Biochemist: The target is the bacterial mRNA interferase YafQ. Its sequence: MLIIQTTKQFEKDYKKIFKSGQKDMEKIKKIMTQLANSEQLEEKHRDHILIGNHIGRRECHIESDWLLIYRFIDEDKIRFERTGSHSELFS
The starting binder, a nanobody numbered straight along the chain: QVQLVESGGGLVQAGGSLRLSCAASGFLFDIYNMAWYRQAPGKEREWVAAINLGGYSTRYADSVKGRFTISRDNAKNTVYLQMNSLKPEDTAVYYCNVVIQRTRVTGNQYWGQGTQVTVSA

Folding the sequences together gives this model.
């Protein structure tokens, strides 16, 4: 069970989505739980390493246009960095 | 302001049961792992149990395995510790704990005030 870190921006992203009322927050919590337990995600979540200037960062899909950006830190932590639509995260 | 408030402690005879509660506020409860610790008189605080944010992965100190169960209710922002088959050596103040660590800020552990559990022979 990994120690959970968050970025300030992740908490802002999370709160924005929660307050919108447009998304089922249980979906993202399930994925975060699996990742924090070092479980492999199902293929539909398209979990992969980001390349370029995102060294060490990973991306998975909560839904087709709802992304979770995260990374593993040392051997004992996971950091959740961003969540949102592709355009919000990569514009 | 992170706040953790324990309740449910008391005096119980050996072999009895108690259920502790920890009400949490001031943070995004749903996305953090939670833990229980205890401190007996004259001893250092020791870890007892932990539960992940999803509520399905739990870990226990060897001394309490099979007797204690940690659970959480994210709708009530509450963590529980069900303590069965209590022994005199379980006598301690029990503390709820969360680690809320943000990048580029010193990581913090947060503690409640504790609730006393006393198990008589």
């Amino acid at each position: 069970m990994l120690i959970i870190q968050t970025t300030k921006q992740f908490e802002k992203d999370y709160k924005k989505i929660f307050k919108s009322g447009q998304k089922d927050m249980e979906k993202i919590k399930k994925i975060m739980t699996q990742l924090a337990n070092s479980e492999q995600l199902e293929e539909k979540h398209r979990d992969h390493i980001l390349i370029g200037n995102h060294i060490g960062r990973r991306e998975c899909h909560i839904e087709s246009d709802w992304l979770l950006i995260y990374r593993f830190i040392d051997e004992d932590k996971i950091r959740f960095e961003r969540t949102g639509s592709h355009s919000e995260l990569f514009s | 302001q992170v706040q953790l408030v324990e309740s449910g402690g008391g005096l119980v005879q050996a072999g009895g049961s108690l259920r502790l509660s920890c009400a949490a506020s001031g943070f995004l409860f749903d996305i953090y792992n939670m833990a229980w610790y205890r401190q007996a008189p004259g001893k250092e605080r020791e870890w007892v149990a932990a539960i992940n944010l999803g509520g399905y992965s739990t870990r226990y100190a060897d001394s309490v395995k099979g007797r204690f169960t940690i659970s959480r209710d994210n709708a009530k922002n509450t963590v529980y510790l069900q303590m069965n088959s209590l022994k005199p050596e379980d006598t301690a103040v029990y503390y709820c704990n969360v680690v809320i660590q943000r990048t580029r800020v010193t990581g913090n552990q947060y503690w409640g005030q504790g609730t006393q559990v006393t198990v008589s022979a």
The structures are predicted, and every binding verdict here is computed from how the modelled interface scores, not measured at the bench. First swap, in CDR3: Gln101 to Ser. Is its effect on affinity positive, negative, or null?

Structural biologist: Null, by prediction; the template stays as it was. Gln101 lies against the target's Gln5 and hydrogen-bonds to it, and its backbone pairs with the backbone of the target's Thr6. Ser101 keeps only the touch on Gln5. The shorter side chain plausibly explains the lost side-chain bond, yet the prediction hardly registers it. Elsewhere, the binder's Leu53 picks up contact with the target's Lys29, which may offset some of the loss.

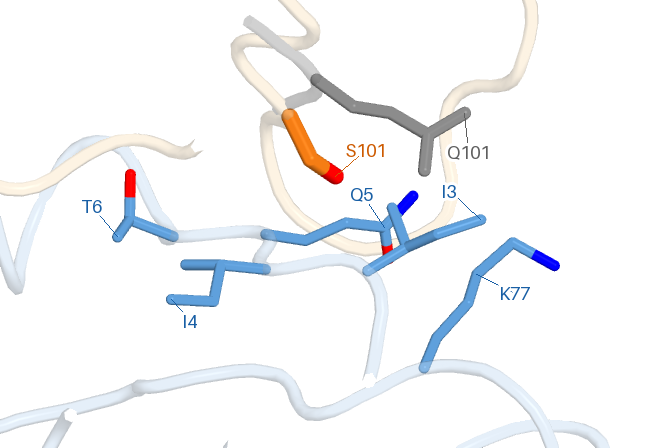
Close-up of Gln101 to Ser, with the old side chain in gray, the new one in orange and target residues Ile3, Ile4, Gln5, Thr6 and Lys77 in blue. Here and below, any dashes link polar atoms that lie close in one sampled model; the text follows the consensus of the predictions, so the two can differ.

Biochemist: Now CDR2. What's the verdict on Ser57 to Arg?

Structural biologist: Favourable: binding is predicted to improve by a large margin, so Arg57 joins the template. Ser57 only grazes Met1 and Asn37 of the target. Arg57 lies against Thr33 and forms a salt bridge with Glu39. The likely reason is charge: a long, positive side chain meets an acidic residue that serine can't pair with. Nearby, Leu53 gains a backbone hydrogen bond to Thr33 and contact with Lys29, and Tyr56 gains a hydrogen bond to Glu26. Asn33 loses its bond to the backbone of Leu2.

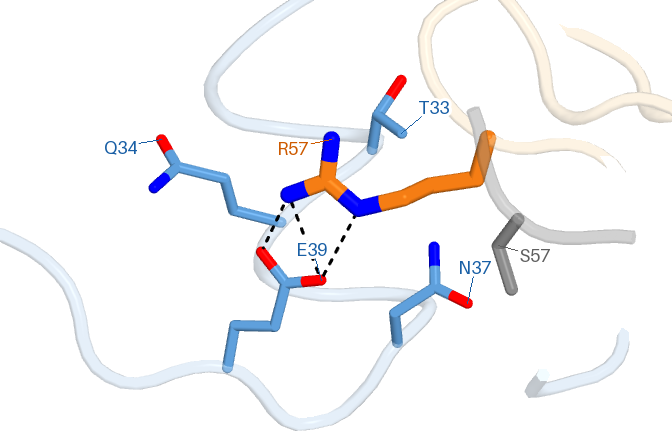
Close-up of Ser57 to Arg, with target residues Thr33, Gln34, Asn37 and Glu39.

Biochemist: Same position, another basic residue: Arg57 to His. Assuming the mutant were built, would it beat the template at binding the target?

Structural biologist: Probably not; it's predicted to fall far short, and Arg57 stays. The template's arginine holds Glu39 and rests on Thr33. With His57 the model doesn't settle on a reliable placement, so there are no new contacts to compare. My inference is that histidine, shorter and mostly uncharged at neutral pH, is a poor substitute partner for Glu39.

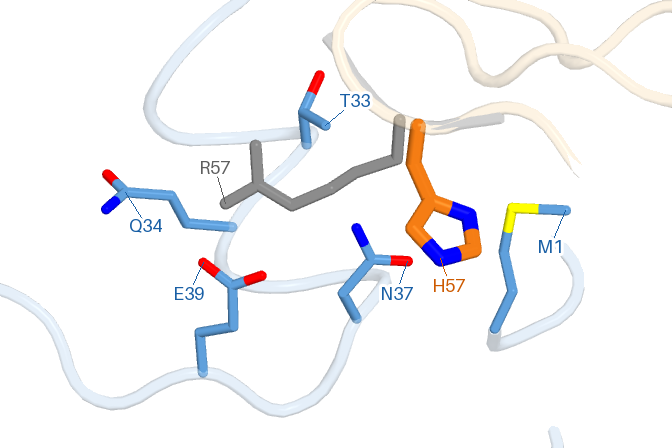
Close-up of Arg57 to His, with target residues Met1, Thr33, Gln34, Asn37 and Glu39.

Biochemist: Over to CDR1. Say we engineered Tyr32 to Arg into the binder. Gain, loss, or no real change in binding?

Structural biologist: A gain, the model predicts, and a plain one; Arg32 goes into the template. Tyr32 sits against the target's Ile4 and hydrogen-bonds to Thr6 and Glu11. Arg32 keeps the bond to Thr6, rests against that residue too, and turns the Glu11 contact into a salt bridge. Opposite charges probably account for the benefit. Alongside, Asp30 gains contact and a hydrogen bond with Tyr14, while Asn52 loses its contact with Met1.

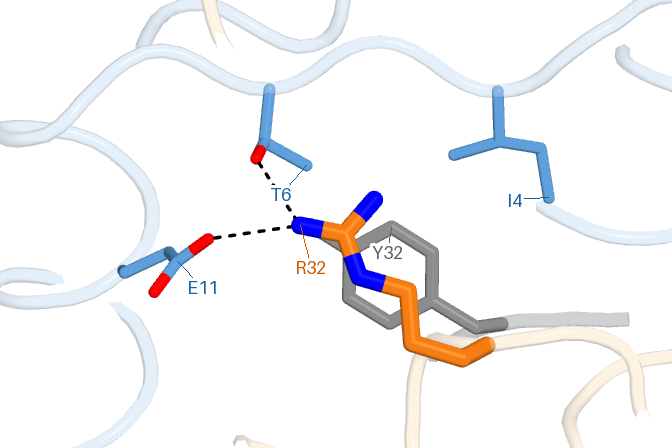
Close-up of Tyr32 to Arg, with target residues Ile4, Thr6 and Glu11.

Biochemist: Back in CDR2 there's a glycine. Would you expect Gly54 to Asn to destabilise the binder–target complex?

Structural biologist: Yes, the complex is predicted to be much less stable, so Gly54 remains. That's despite new contacts. Gly54 just brushes Glu26 and Lys29, whereas Asn54 lies against Lys29 and Thr33 and hydrogen-bonds to Thr33. The cost shows up next door: Tyr56 loses its hydrogen bond to Glu26 and its contacts with Lys29 and Lys30. Perhaps there's simply no room for a side chain at 54.

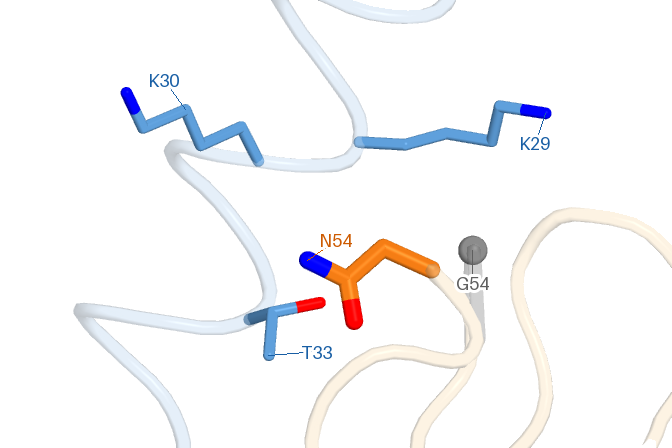
Close-up of Gly54 to Asn, with target residues Lys29, Lys30 and Thr33.

Biochemist: Then something smaller: Gly54 to Ser. In which direction does it push binding?

Structural biologist: Downward, and again steeply, according to the prediction; the glycine is kept. Ser54 gains contact with Thr33, but Tyr56 again loses its hydrogen bond to Glu26 and its contact with Lys29. Asn52 also gives up its hydrogen bond to Asn37. Even a small side chain seems to disturb the neighbours, which fits a need for glycine here.

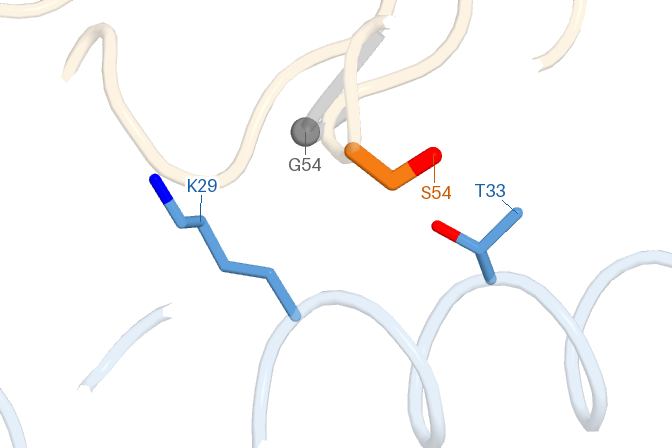
Close-up of Gly54 to Ser, with target residues Lys29 and Thr33.

Biochemist: Next, a double mutant: Asp30 to Glu in CDR1 with Asn52 to Gly in CDR2. Is the combined effect on affinity positive, negative, or null?

Structural biologist: Positive, by prediction, and clearly so; Glu30 and Gly52 both enter the template. The contacts don't explain why. Glu30 does just what Asp30 did: it touches Tyr14 and Lys29, hydrogen-bonds to Tyr14 and forms a salt bridge with Lys29. Gly52 gives up Asn52's contact with Thr33 and its hydrogen bond to Asn37, leaving a faint touch on Met1. Arg57 regains contact with Thr33, and Ile31 loses Phe10. Since the swaps came together, neither can be given the credit.

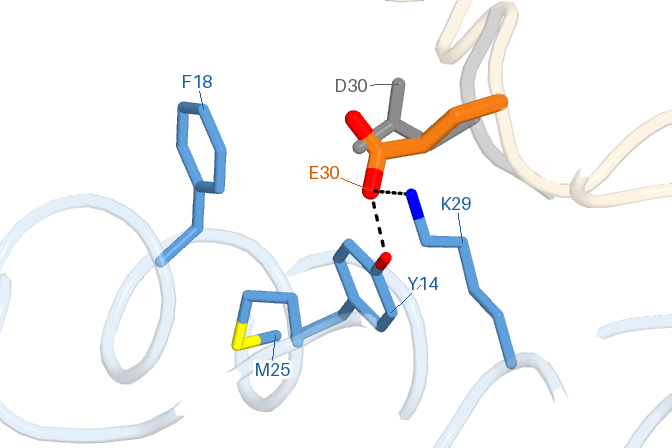
Close-up of Asp30 to Glu, with target residues Tyr14, Phe18, Met25 and Lys29.

Biochemist: Beside Glu30 is a greasy residue. What's the verdict on Ile31 to Ser?

Structural biologist: Unfavourable, with much weaker binding predicted, so Ile31 stays. It rests against the target's Tyr14 and Met32. The Ser31 mutant gives no dependable pose, so its contacts can't be read. The probable reason is lost hydrophobic surface: serine is small and polar, a weak match for a methionine and an aromatic ring.

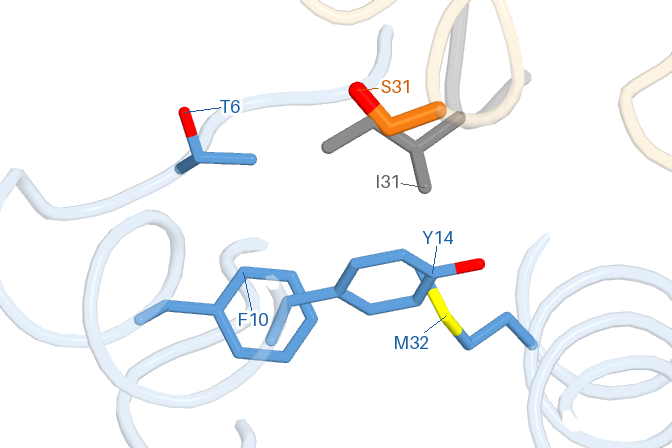
Close-up of Ile31 to Ser, the mutant laid onto the earlier design's pose, with target residues Thr6, Phe10, Tyr14 and Met32.

Biochemist: Two CDR2 swaps together: Gly52 to Arg and Tyr56 to Gln. Assuming that mutant were built, would it beat the template at binding the target?

Structural biologist: Probably not; a large drop is predicted, and neither swap is adopted. In the template Gly52 scarcely meets Met1, while Tyr56 hydrogen-bonds to Glu26 and lies across Lys29, Lys30 and Thr33. The mutant's interface isn't modelled with any confidence. Bulk at 52 or the loss of the aromatic ring at 56 could be to blame, but the pair can't be separated.

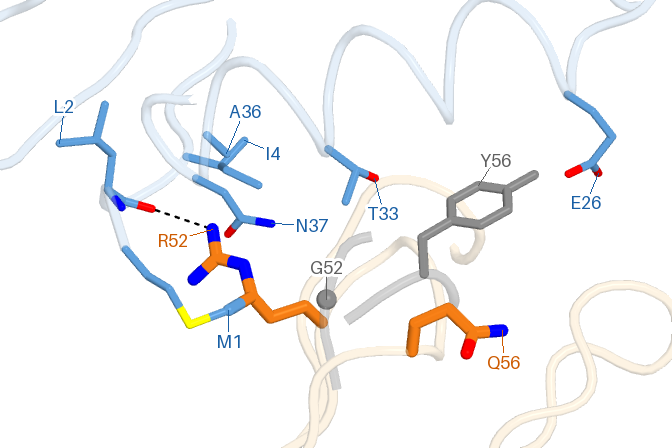
Close-up of Gly52 to Arg and Tyr56 to Gln, with target residues Met1, Leu2, Ile4, Glu26, Thr33, Ala36 and Asn37.

Biochemist: Say we engineered Leu53 to Tyr into the binder. Gain, loss, or no real change in binding?

Structural biologist: A loss, and the model predicts a big one; Leu53 holds its place. The leucine nestles against Ile4, Lys29 and Met32, and its backbone hydrogen-bonds to Thr33. For Tyr53 the model offers no trustworthy arrangement. I'd infer that the larger, more polar tyrosine doesn't fit where a compact hydrophobic side chain did.

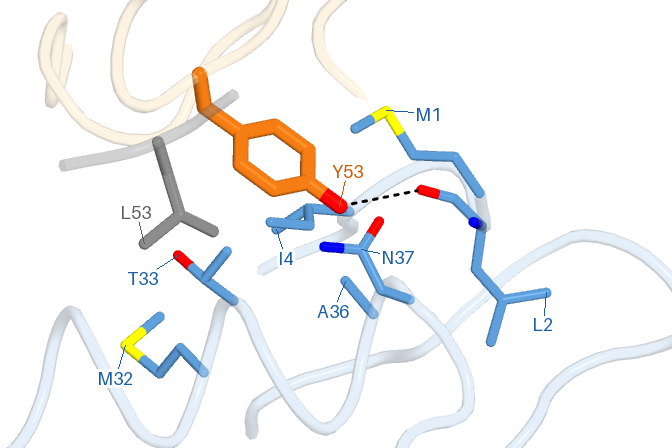
Close-up of Leu53 to Tyr, with target residues Met1, Leu2, Ile4, Met32, Thr33, Ala36 and Asn37.

Biochemist: In CDR3, would you expect Thr103 to Ile to destabilise the complex?

Structural biologist: No, predicted stability stays about the same, and the template is unchanged. Thr103 touches Gln5 and Arg79, and its backbone pairs with that of Thr6. Ile103 keeps the backbone pairing and Arg79, trading Gln5 for Thr7. The preserved backbone bond may be why the side chain matters so little.

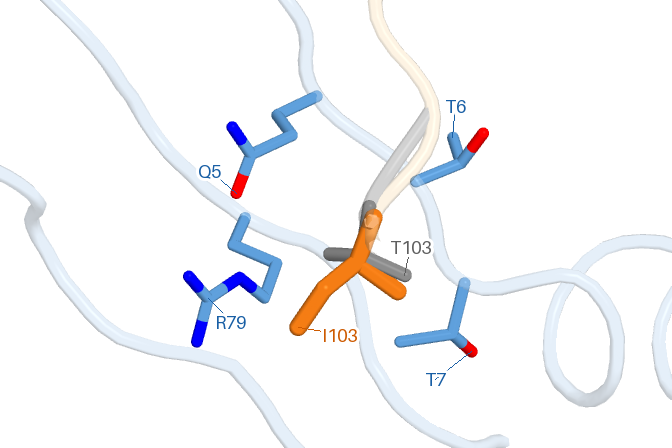
Close-up of Thr103 to Ile, with target residues Gln5, Thr6, Thr7 and Arg79.

Biochemist: Another pair: Glu30 to Asp in CDR1 with Arg102 to Val in CDR3. In which direction do they push binding?

Structural biologist: Nowhere; predicted binding stays put, and so does the template. Asp30 keeps the salt bridge with Lys29 and the contact with Tyr14, but loses the hydrogen bond to Tyr14. Val102 gives up Arg102's salt bridge with Glu11 and leans on Lys8 instead. Arg32 still pairs with Glu11, which may cushion that loss. Ile31 also regains Phe10. As a joint result, it can't say what either swap does alone.

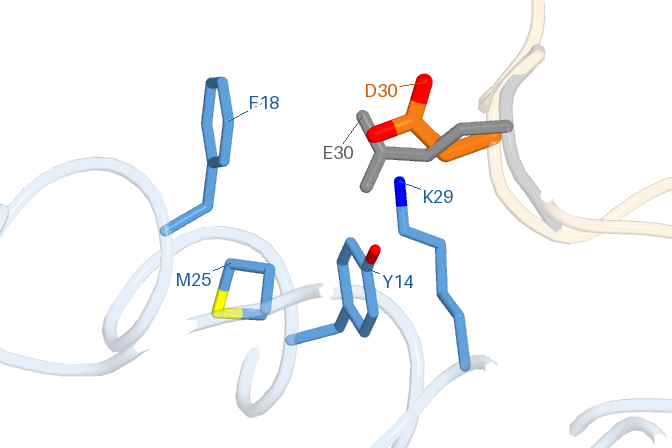
Close-up of Glu30 to Asp, with target residues Tyr14, Phe18, Met25 and Lys29.

Biochemist: Further along CDR3, is the effect of Gln109 to Arg on affinity positive, negative, or null?

Structural biologist: Null, as predicted, and the template keeps Gln109. Neither the glutamine nor the arginine makes lasting contact with the target, so a new charge there has no partner. Small gains elsewhere, Gln101 against Ile3 and Arg102 against Glu11, don't move the result.

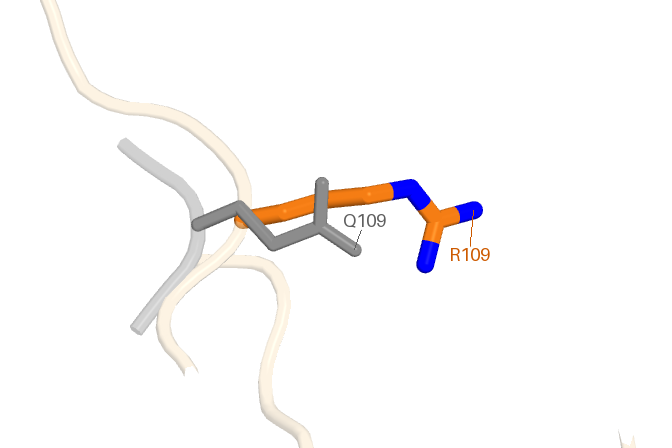
Close-up of Gln109 to Arg, where no target residue is close enough to be drawn.

Biochemist: At the start of CDR1, what's the verdict on Leu28 to Phe?

Structural biologist: Unfavourable, with weaker binding predicted; Leu28 stays. The contacts barely account for it. Both side chains lie against Glu11, Tyr14 and Lys15. Ile31 gains a touch on Glu11, while Arg32 loses its contact with Thr6. Phenylalanine's extra bulk may fit less well, but that's tentative.

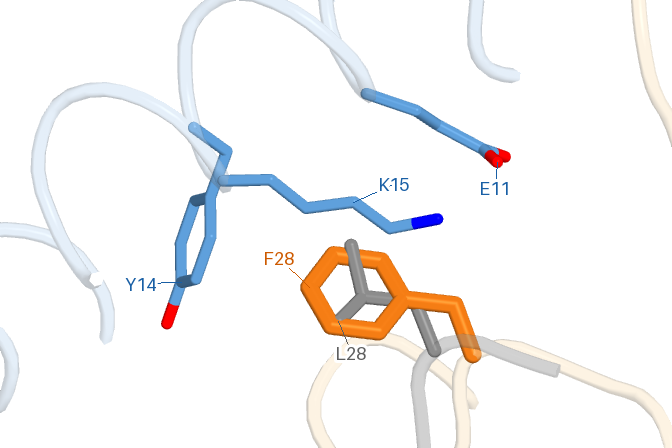
Close-up of Leu28 to Phe, with target residues Glu11, Tyr14 and Lys15.

Biochemist: Assuming the Asn33 to Met mutant, also in CDR1, were built, would it beat the template?

Structural biologist: Probably not; it's predicted to bind less well, so Asn33 is retained. Asn33 makes only glancing contact with Met1, Leu2 and Ile4. Met33 settles more firmly on Met1, yet that doesn't help. The contacts don't show why; a larger, greasier side chain may just sit poorly here.

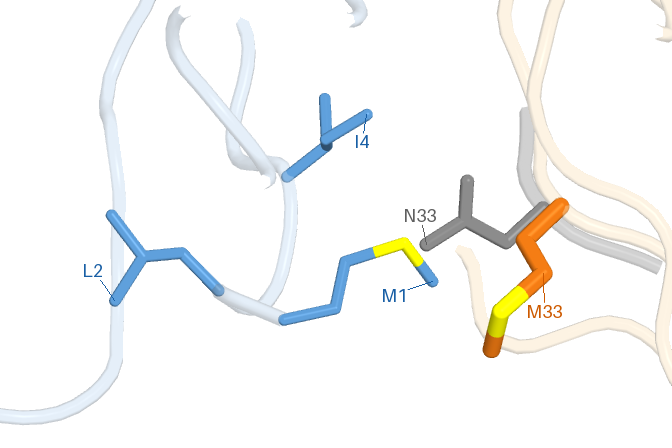
Close-up of Asn33 to Met, with target residues Met1, Leu2 and Ile4.

Biochemist: Say we engineered Glu30 to Tyr. Gain, loss, or no real change in binding?

Structural biologist: Loss, and a heavy one by prediction; Glu30 is kept. It has a salt bridge with Lys29 and a hydrogen bond to Tyr14. Tyr30 can't supply the negative charge, which is the likeliest reason for the fall. The model gives no firm pose for the mutant, so its actual contacts remain unknown.

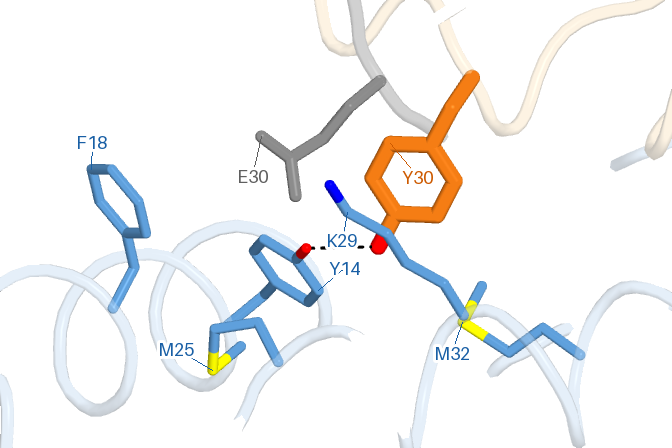
Close-up of Glu30 to Tyr, with target residues Tyr14, Phe18, Met25, Lys29 and Met32.

Biochemist: And Gly54 to Arg, with Glu26 close by: would you expect it to destabilise the complex?

Structural biologist: Yes, the predicted complex is strongly destabilised, and Gly54 stays. Arg54 does form a salt bridge with Glu26 and lies against Lys29 and Lys30. But Tyr56 loses its hydrogen bond to Glu26, and Leu53 loses both its backbone bond to Thr33 and its contact with Lys29. As with Asn and Ser, a side chain at 54 appears to cost more than it brings.

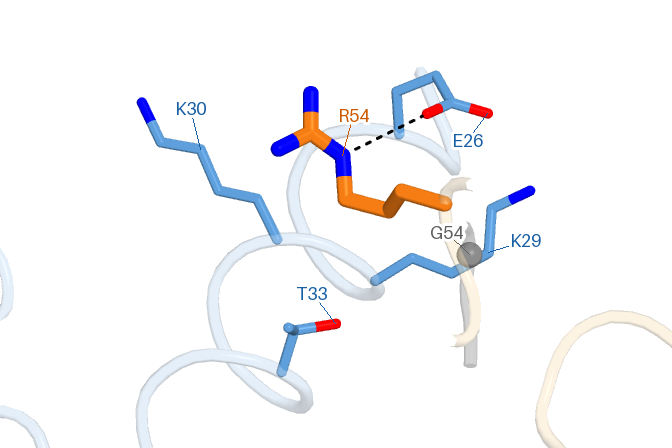
Close-up of Gly54 to Arg, with target residues Glu26, Lys29, Lys30 and Thr33.

Biochemist: So which design stands at the end?

Structural biologist: The template carrying Glu30, Arg32, Gly52 and Arg57, predicted to bind far better than the starting nanobody: QVQLVESGGGLVQAGGSLRLSCAASGFLFEIRNMAWYRQAPGKEREWVAAIGLGGYRTRYADSVKGRFTISRDNAKNTVYLQMNSLKPEDTAVYYCNVVIQRTRVTGNQYWGQGTQVTVSA

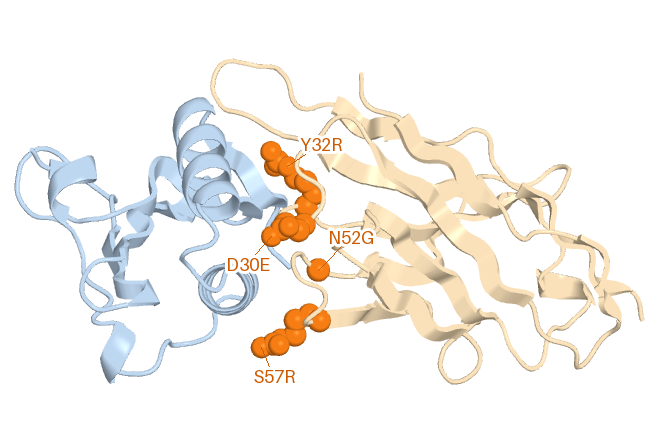
The whole final complex, with the target in pale blue, the binder in pale orange and the side chains that differ from the start as orange spheres.

Biochemist: What does this target want from a binder?

Structural biologist: The predictions favor charges placed opposite its own. Arginine suits position 57, facing Glu39, and position 32, facing Glu11. Position 30 favors an acid facing Lys29: tyrosine fares badly, while aspartate and glutamate were compared only alongside other swaps.

Between those charges, they favor compact hydrophobic side chains: Ile31 against Tyr14 and Met32, Leu53 against Ile4 and Met32, and Leu28 beside Tyr14. Avoid serine at 31, tyrosine at 53 and phenylalanine at 28. Keep Asn33 rather than methionine.

Leave position 54 as glycine; Asn, Ser and Arg all gain contacts there and still lose badly. Gly52 and Tyr56 look worth keeping, though the evidence comes from paired swaps.

CDR3 seems more forgiving. Changes at 101 and 103 make little difference, 109 lies away from the target, and losing Arg102 was tolerated alongside Glu30 to Asp. The broader lesson is that a new contact isn't a gain if it unsettles the neighbours.